Interviewer: The target is 2-iminobutanoate/2-iminopropanoate deaminase: MSSLIKKVISTVKAPGAIGPYSQAVLVDRTIYISGQIGMDPSSGQLVPGGVVEEAKQALTNMGEILKAAGCDFTNVVKTTVLLADINDFGTVNEIYKQYFRSDFPARAAYQVAALPKVSTLEND

The starting minibinder is: MSIDEALSEVKKYMDKGDYKKANKVIQDFMENNDEEKVLEFKSYLALLLLQYSPVYFEVVVKLDQ

A model of the two together, with the target as the first chain:
């Protein structure tokens, strides 16, 4: 008999010590990290400075969760980036490239939450 | 607690700037509900959080690569 083992991964250097904003679960050699927004893990507050500083903080938090799992950004096989404003795409992409620097192993996928009336996007 | 009730509680704390309590609601929901309900909750949660943050990241890692 075998069962899937679910292991929650956390670190004090990321919101993971606080919960689901740093949800990282290990299932069968795959780690799913979700909920990374620009929250300062020590204060529990969103960082000032707009999309630039919030993206940097979110990716820093991601890096600490990866480190706690014994890996780094080069081990990432899929990314999902959701934007509140599509006009931030270029800015966020330039920051993203500072963390995902390999030309080959990672494929980024961008999804945009743009329109409240589009049925393919979940509305509040 | 239903998905709608949990999302409403998260929104309440996010509006107050009490992100630690918002996190607590999220964590409690995910720990006390089955995987299918948690996945549904997460999809709505991502949209809710984008009302407060301009960007949201998720990644998948393979350990034996």
């Amino acid at each position: 008999m075998s069962s899937l083992i679910k292991k929650v991964i956390s670190t004090v250097k990321a919101p993971g010590a606080i919960g689901p904003y740093s949800q990282a679960v290990l299932v069968d050699r795959t780690i799913y990290i979700s909920g990374q927004i620009g929250m300062d893990p020590s204060s529990g507050q969103l960082v000032p400075g707009g999309v630039v500083e919030e993206a940097k903080q979110a990716l820093t938090n991601m890096g600490e969760i990866l480190k706690a799992a014994g890996c780094d950004f080069t081990n990432v096989v899929k990314t999902t980036v959701l934007l509140a404003d599509i006009n931030d795409f270029g800015t966020v992409n330039e920051i993203y490239k500072q963390y995902f620097r390999s030309d080959f192993p990672a494929r980024a996928a961008y999804q945009v939450a743009a329109l409240p009336k589009v049925s393919t996007l979940e509305n509040d | 607690m239903s998905i709608d009730e949990a999302l409403s509680e998260v929104k309440k704390y996010m509006d107050k700037g009490d992100y630690k309590k918002a996190n607590k609601v999220i964590q409690d929901f995910m720990e006390n509900n089955d995987e299918e309900k948690v996945l549904e909750f997460k999809s709505y949660l991502a949209l809710l959080l984008l009302q407060y943050s301009p960007v949201y990241f998720e990644v998948v890692v393979k350990l034996d690569q």

Designer: All structures and binding effects discussed here are computed predictions, not measurements.

Interviewer: Does V59A, in the binder's strand, sacrifice binding strength?

Designer: No, predicted strength improves. Valine rests against target I33, M62, V76 and T79; alanine keeps the M62 contact and the backbone hydrogen bond to I33. Binder F57 and V61 gain contacts, so a smaller side chain may let the strand settle more closely. This candidate becomes the template, the best design so far, on which further substitutions are made.

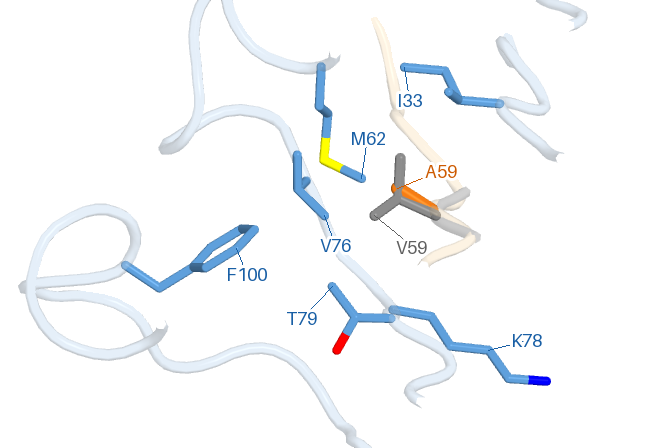
V59A is shown with the old side chain gray, the new one orange, and target residues including I33, M62 and V76 blue. Each close-up shows one of several predicted models, with close polar atoms joined by dashes; the text goes by what most predictions agree on, which may be fewer bonds.

Interviewer: Does V55L/F57D/V60D compromise binding relative to the template?

Designer: Yes, severely: no reliable bound arrangement is predicted. In the template's strand, V55 and F57 meet target A55 and V92, while V60 meets target Y32, V77 and K78. Burying two aspartates against largely nonpolar surfaces is probably costly, though the three effects can't be separated.

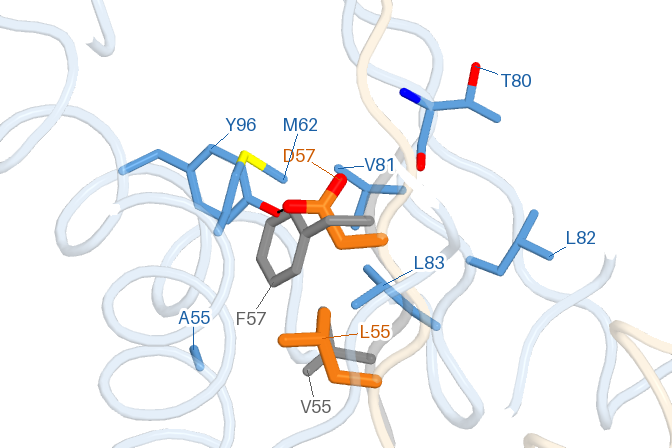
F57D and V55L are shown with target A55, V81 and L83.

Interviewer: Is the interaction likely to be reinforced by Y56T/F57M/E58K?

Designer: Yes, likely reinforced. Threonine loses tyrosine's hydrogen bond to target G35 but still touches G35, I37 and L82. Methionine retains only target L59 from phenylalanine's packing partners, and lysine drops glutamate's contact with target S34. The strand's backbone pairing survives and the binder shifts. These contacts don't explain the gain or single out a cause, but all three substitutions enter the template.

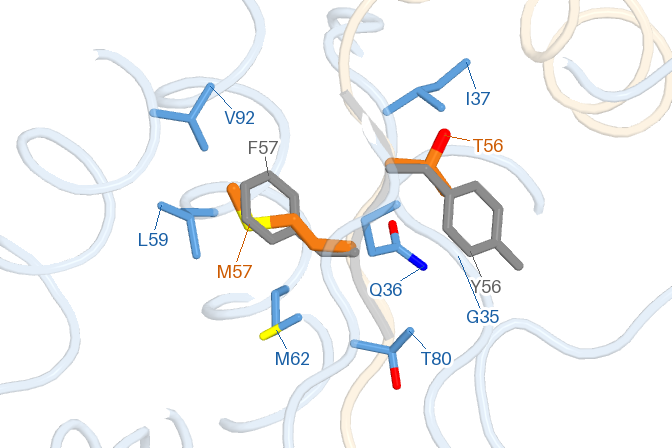
F57M and Y56T are shown with target G35, I37 and L59.

Interviewer: Would S53F/V61S/D64W bind better or worse than the template?

Designer: Far worse in the prediction, with no dependable placement. Binder loop residues S53 and D64 respectively touch target I37 and graze target R29. Strand residue V61 nestles among target I31, I33, L66 and V76. Serine may poorly suit that greasy pocket, or the new aromatics may not fit.

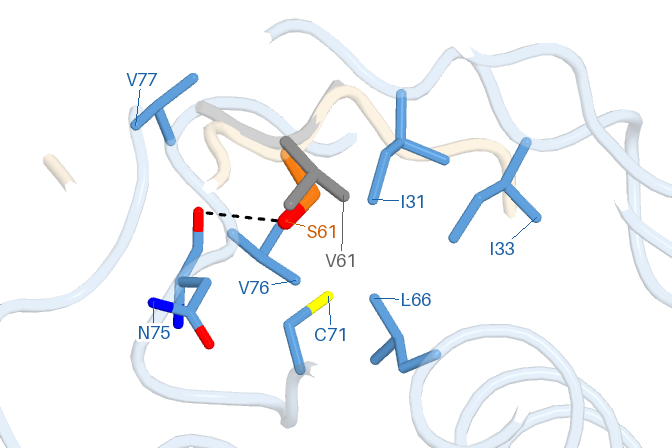
V61S is shown with target I31, I33, L66 and V76.

Interviewer: Does N23D cost any binding strength?

Designer: Yes, a great deal of predicted strength is lost. This second-helix asparagine lies against target Q45, which aspartate only brushes. Binder I26 also loses Q45, and binder L47 loses target P20. Since the size hardly changes, the added charge or the missing amide hydrogen-bond donor may be responsible.

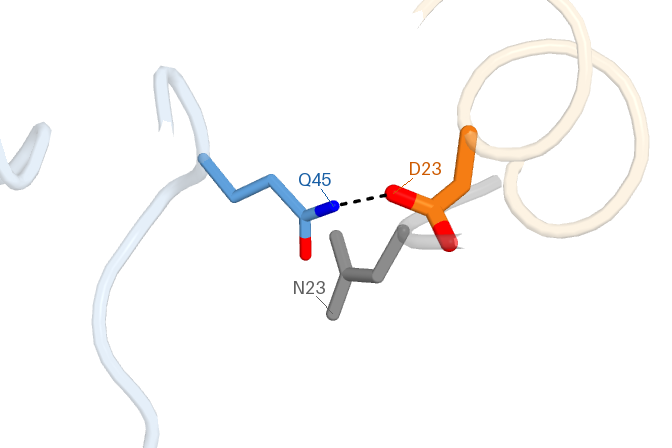
N23D is shown with target Q45.

Interviewer: Does T56F/M57Y compromise binding?

Designer: Yes, heavily, and no convincing complex is predicted. In the template, both strand residues pair with the target's backbone, with T56 beside target G35, I37 and L82, and M57 against target L59. The starting design accommodates aromatics at both positions, so bulk alone is an incomplete explanation. Burying a hydroxyl at 57 may contribute.

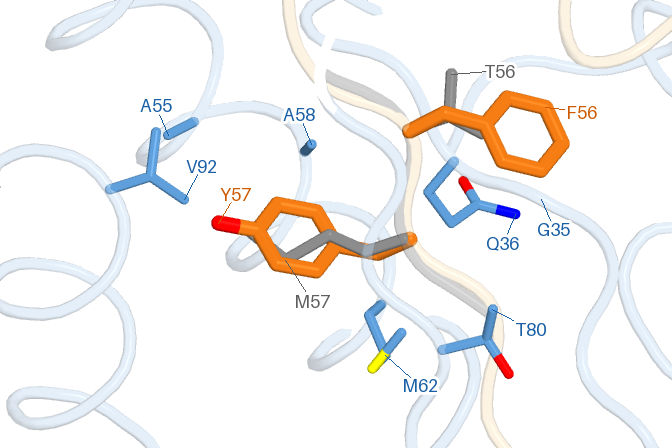
M57Y and T56F are shown with target G35, A55 and M62.

Interviewer: Is K42I/L47K/M57F likely to reinforce the interaction?

Designer: No, it is predicted to undermine it badly. In the binder's third helix, position 42 trades target M39 and a hydrogen bond to P41's backbone for S34. Position 47 leaves target P20 and Y21 for L115. Phenylalanine packs more broadly than methionine, but the binder shifts and loses second-helix contacts. Lysine may be a poor partner for the rings that leucine covers.

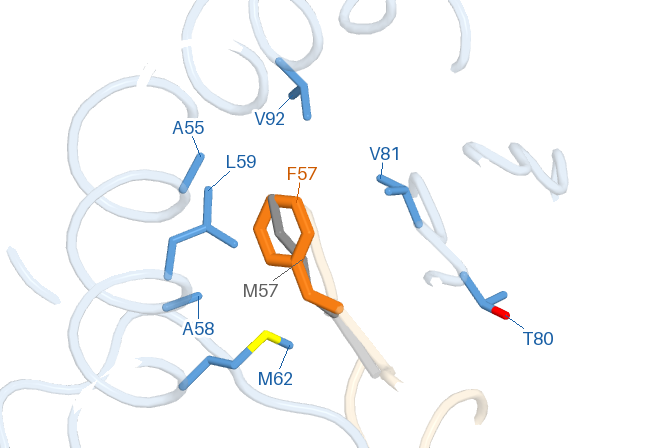
M57F is shown with target A55, L59, V81 and V92.

Interviewer: Would Y19R/S43G bind better or worse?

Designer: Better, as modelled. In the second helix, Y19 has no consistent partner by now, whereas arginine touches target L46 and forms a salt bridge with target E54. In the third, glycine gives up serine's hydrogen bond to target I18 and only skims that loop, while binder A46 gains target Y21 and M39. Either charge pairing or a closer helix fit could help. Both substitutions join the template.

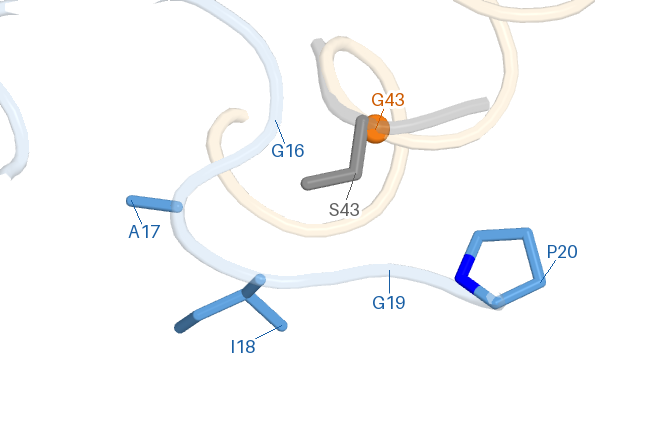
S43G is shown with target G16, I18 and P20.

Interviewer: Does K62V sacrifice binding strength?

Designer: No, predicted strength is preserved. At the strand's end, valine loses lysine's hydrogen bond to target T30 but keeps the backbone bond to target N75 and the contact with V77. The lysine's charged tip therefore seems dispensable. With no clear gain, the template keeps K62.

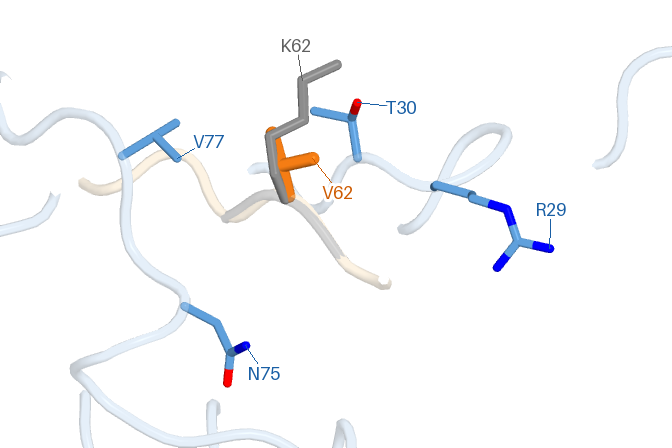
K62V is shown with target T30, N75 and V77.

Interviewer: Does T56H/K58L compromise binding relative to the template?

Designer: Yes, predicted binding falls sharply. Both keep their backbone bonds, but histidine leaves target G35 and reaches L115 and P116, while leucine adds target G35 and L82 to T80. Binder Y44 and A46 lose target P20 and Y21, respectively. The new strand side chains may disturb how the third helix sits.

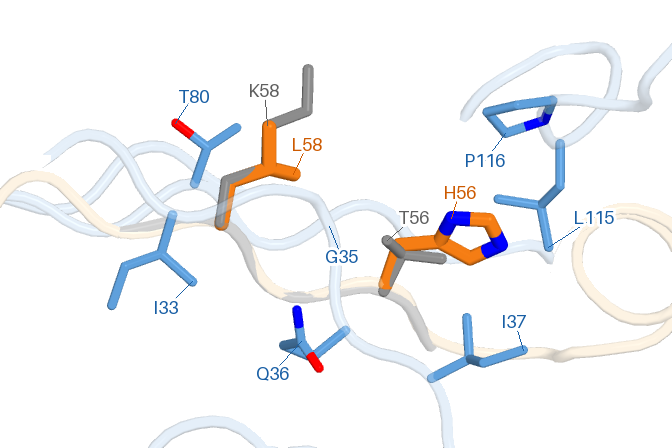
T56H and K58L are shown with target G35, T80, L115 and P116.

Interviewer: Is the interaction likely to be reinforced by R19Q/L45W/L49S?

Designer: No, it is expected to be much weaker. Glutamine exchanges the salt bridge for hydrogen bonds to the backbone of target L46 and V47. In the third helix, tryptophan keeps target M39 and hydrogen-bonds to G44, but serine loses M39. Contacts with target P20 and Y21 also disappear. The new polar bonds may not repay the lost nonpolar packing.

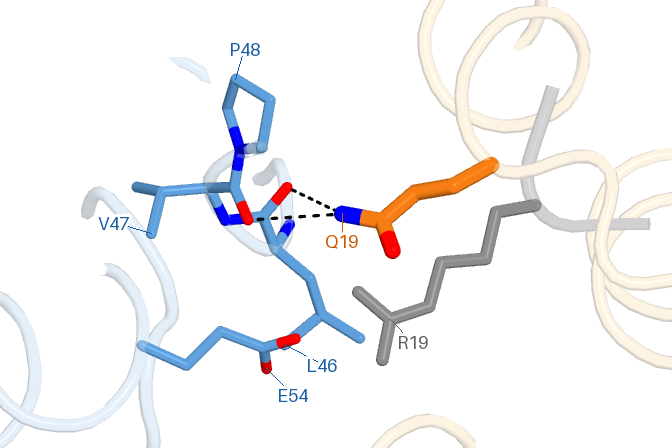
R19Q is shown with target L46, V47 and E54.

Interviewer: Would R19K bind better or worse than the template?

Designer: Neither; the prediction is about the same. Lysine keeps the positive charge but holds neither target L46 nor E54 steadily, so arginine's salt bridge appears unnecessary. That cautions against crediting it for the earlier gain. R19 stays.

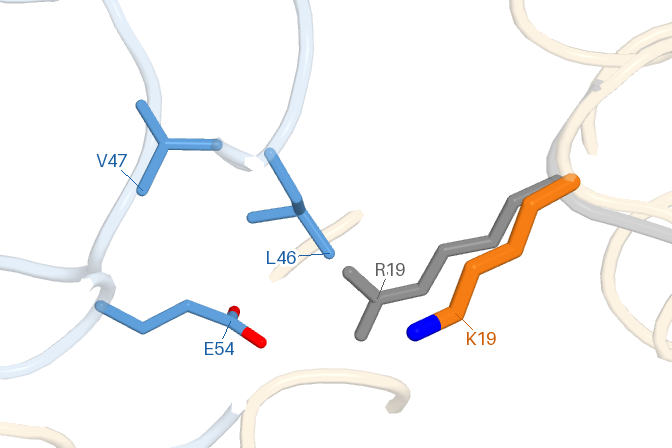
R19K is shown with target L46, V47 and E54.

Interviewer: Does L39Q/K42L/A46I, all in the third helix, sacrifice strength?

Designer: Yes, predicted strength drops. Glutamine still touches target I18, and leucine keeps target M39 but loses lysine's hydrogen bond to P41. Isoleucine adds target P15, while binder L49 and L50 lose target M39 and I37, respectively. The missing bond or crowding at 46 could be responsible.

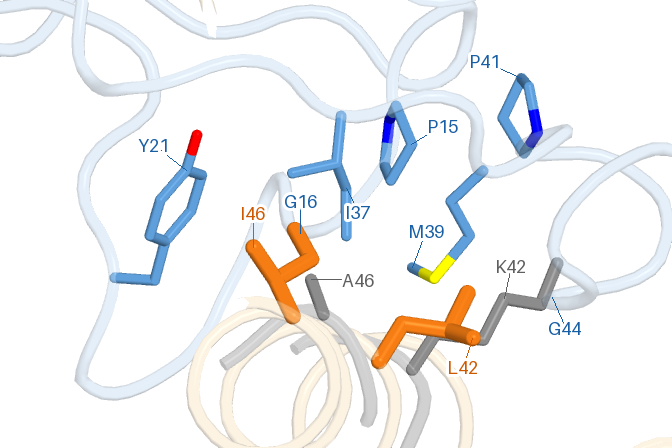
A46I and K42L are shown with target P15, Y21, M39 and P41.

Interviewer: Does S53R/V60M compromise binding?

Designer: Yes, drastically, with no trustworthy complex predicted. The template's S53 sits against target I37, and its V60 lies across target Y32, V77 and K78. Arginine may crowd the loop, and methionine lacks the beta branching that favors strands, but neither effect is isolated.

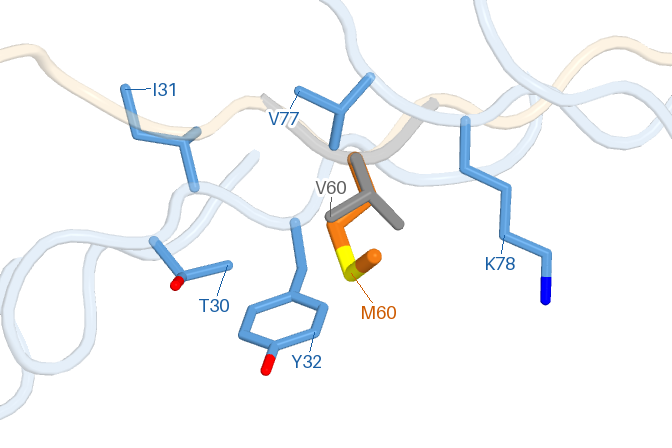
V60M is shown with target Y32, V77 and K78.

Interviewer: Is V60I likely to reinforce the interaction?

Designer: No, it is likely left as is. Isoleucine, also nonpolar and beta-branched, keeps valine's packing and its backbone bonds to target V77 and K78. Binder D64 gains a hydrogen bond to target N75 without evident benefit, so the template retains V60.

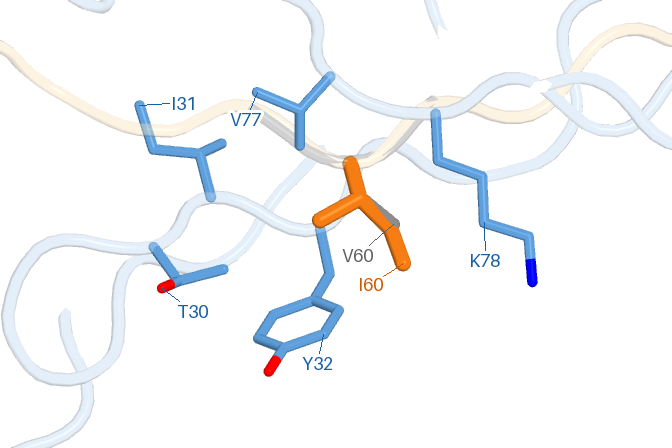
V60I is shown with target Y32, V77 and K78.

Interviewer: Would L50Q bind better or worse?

Designer: About the same, as computed. Late in the third helix, glutamine touches target I37 just as leucine does, although binder K58 loses its packing against target T80. Glutamine's methylene groups may supply enough contact here. The template is unchanged.

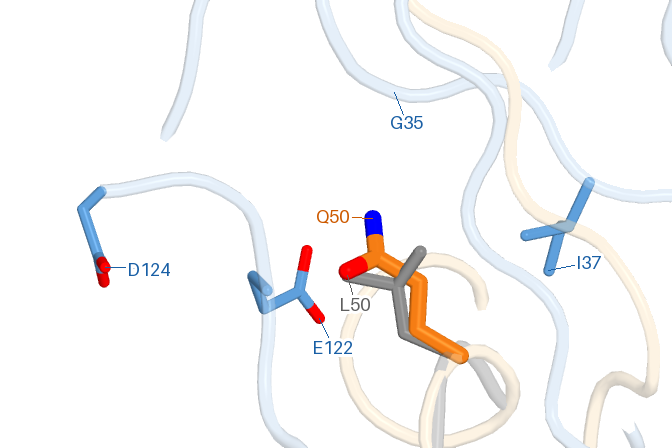
L50Q is shown with target G35, I37, E122 and D124.

Interviewer: Does A59E sacrifice binding strength?

Designer: Yes, the predicted loss is large. Glutamate reaches target V76 and T79 and hydrogen-bonds to Y96, but binder K58, V60 and V61 all lose packing. Valine also does worse than alanine here, suggesting a tight site, and burying a charge probably adds to the cost.

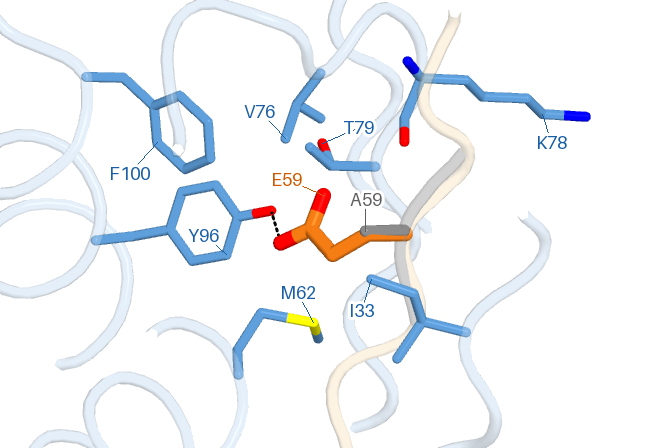
A59E is shown with target M62, V76, T79 and Y96.

Interviewer: Does S53W compromise binding relative to the template?

Designer: Yes, greatly; the prediction gives no credible bound structure. Serine fits beside target I37 in the loop leading into the binder's strand, where tryptophan probably lacks room. That agrees with the candidates carrying phenylalanine or arginine here, and this time the substitution stands alone.

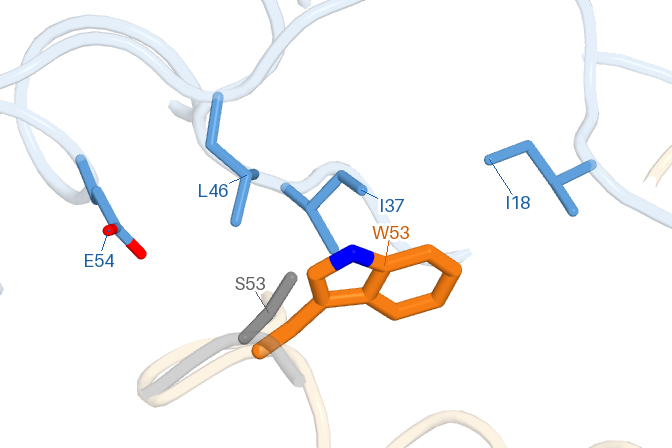
S53W is shown with target I18, I37, L46 and E54.

Interviewer: Which design is best overall?

Designer: The template carrying Y19R/S43G/Y56T/F57M/E58K/V59A. It is predicted to bind far better than the start, with a confidently modelled interface.

Its sequence is: MSIDEALSEVKKYMDKGDRKKANKVIQDFMENNDEEKVLEFKGYLALLLLQYSPVTMKAVVKLDQ

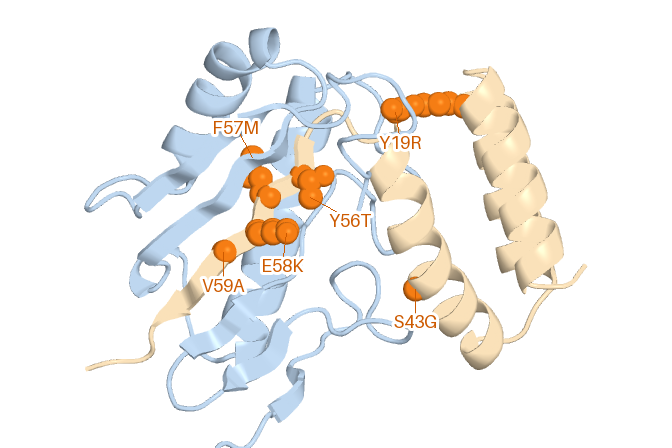
The final complex is shown with the target pale blue, the binder pale orange, and side chains that differ from the start as orange spheres.

Interviewer: What does this target want from a binder?

Designer: The predictions favor an extended segment, binder positions 54 to 63, whose backbone pairs with target R29 to Q36 on one side and N75 to A84 on the other. They favor alanine at 59, valine or isoleucine at 60, and keeping nonpolar V55, M57 and V61. T56, M57 and K58 are supported as a set, and position 53 does best small.

The third helix supplies another contact surface, with binder L45, A46, L47 and L49 covering target P20, Y21, M39 and L46. The preferred design also keeps K42's hydrogen bond and neutral N23, and combines G43 with a positive residue at 19. Positions 50 and 62 tolerate glutamine and valine, respectively.

The predictions argue against bulk at 53 or 59, acidic residues at 23 or in the strand's nonpolar sites, and combinations that make 47 or 49 polar. Extra contacts are no guarantee of a gain when the strand or helix loses its existing fit.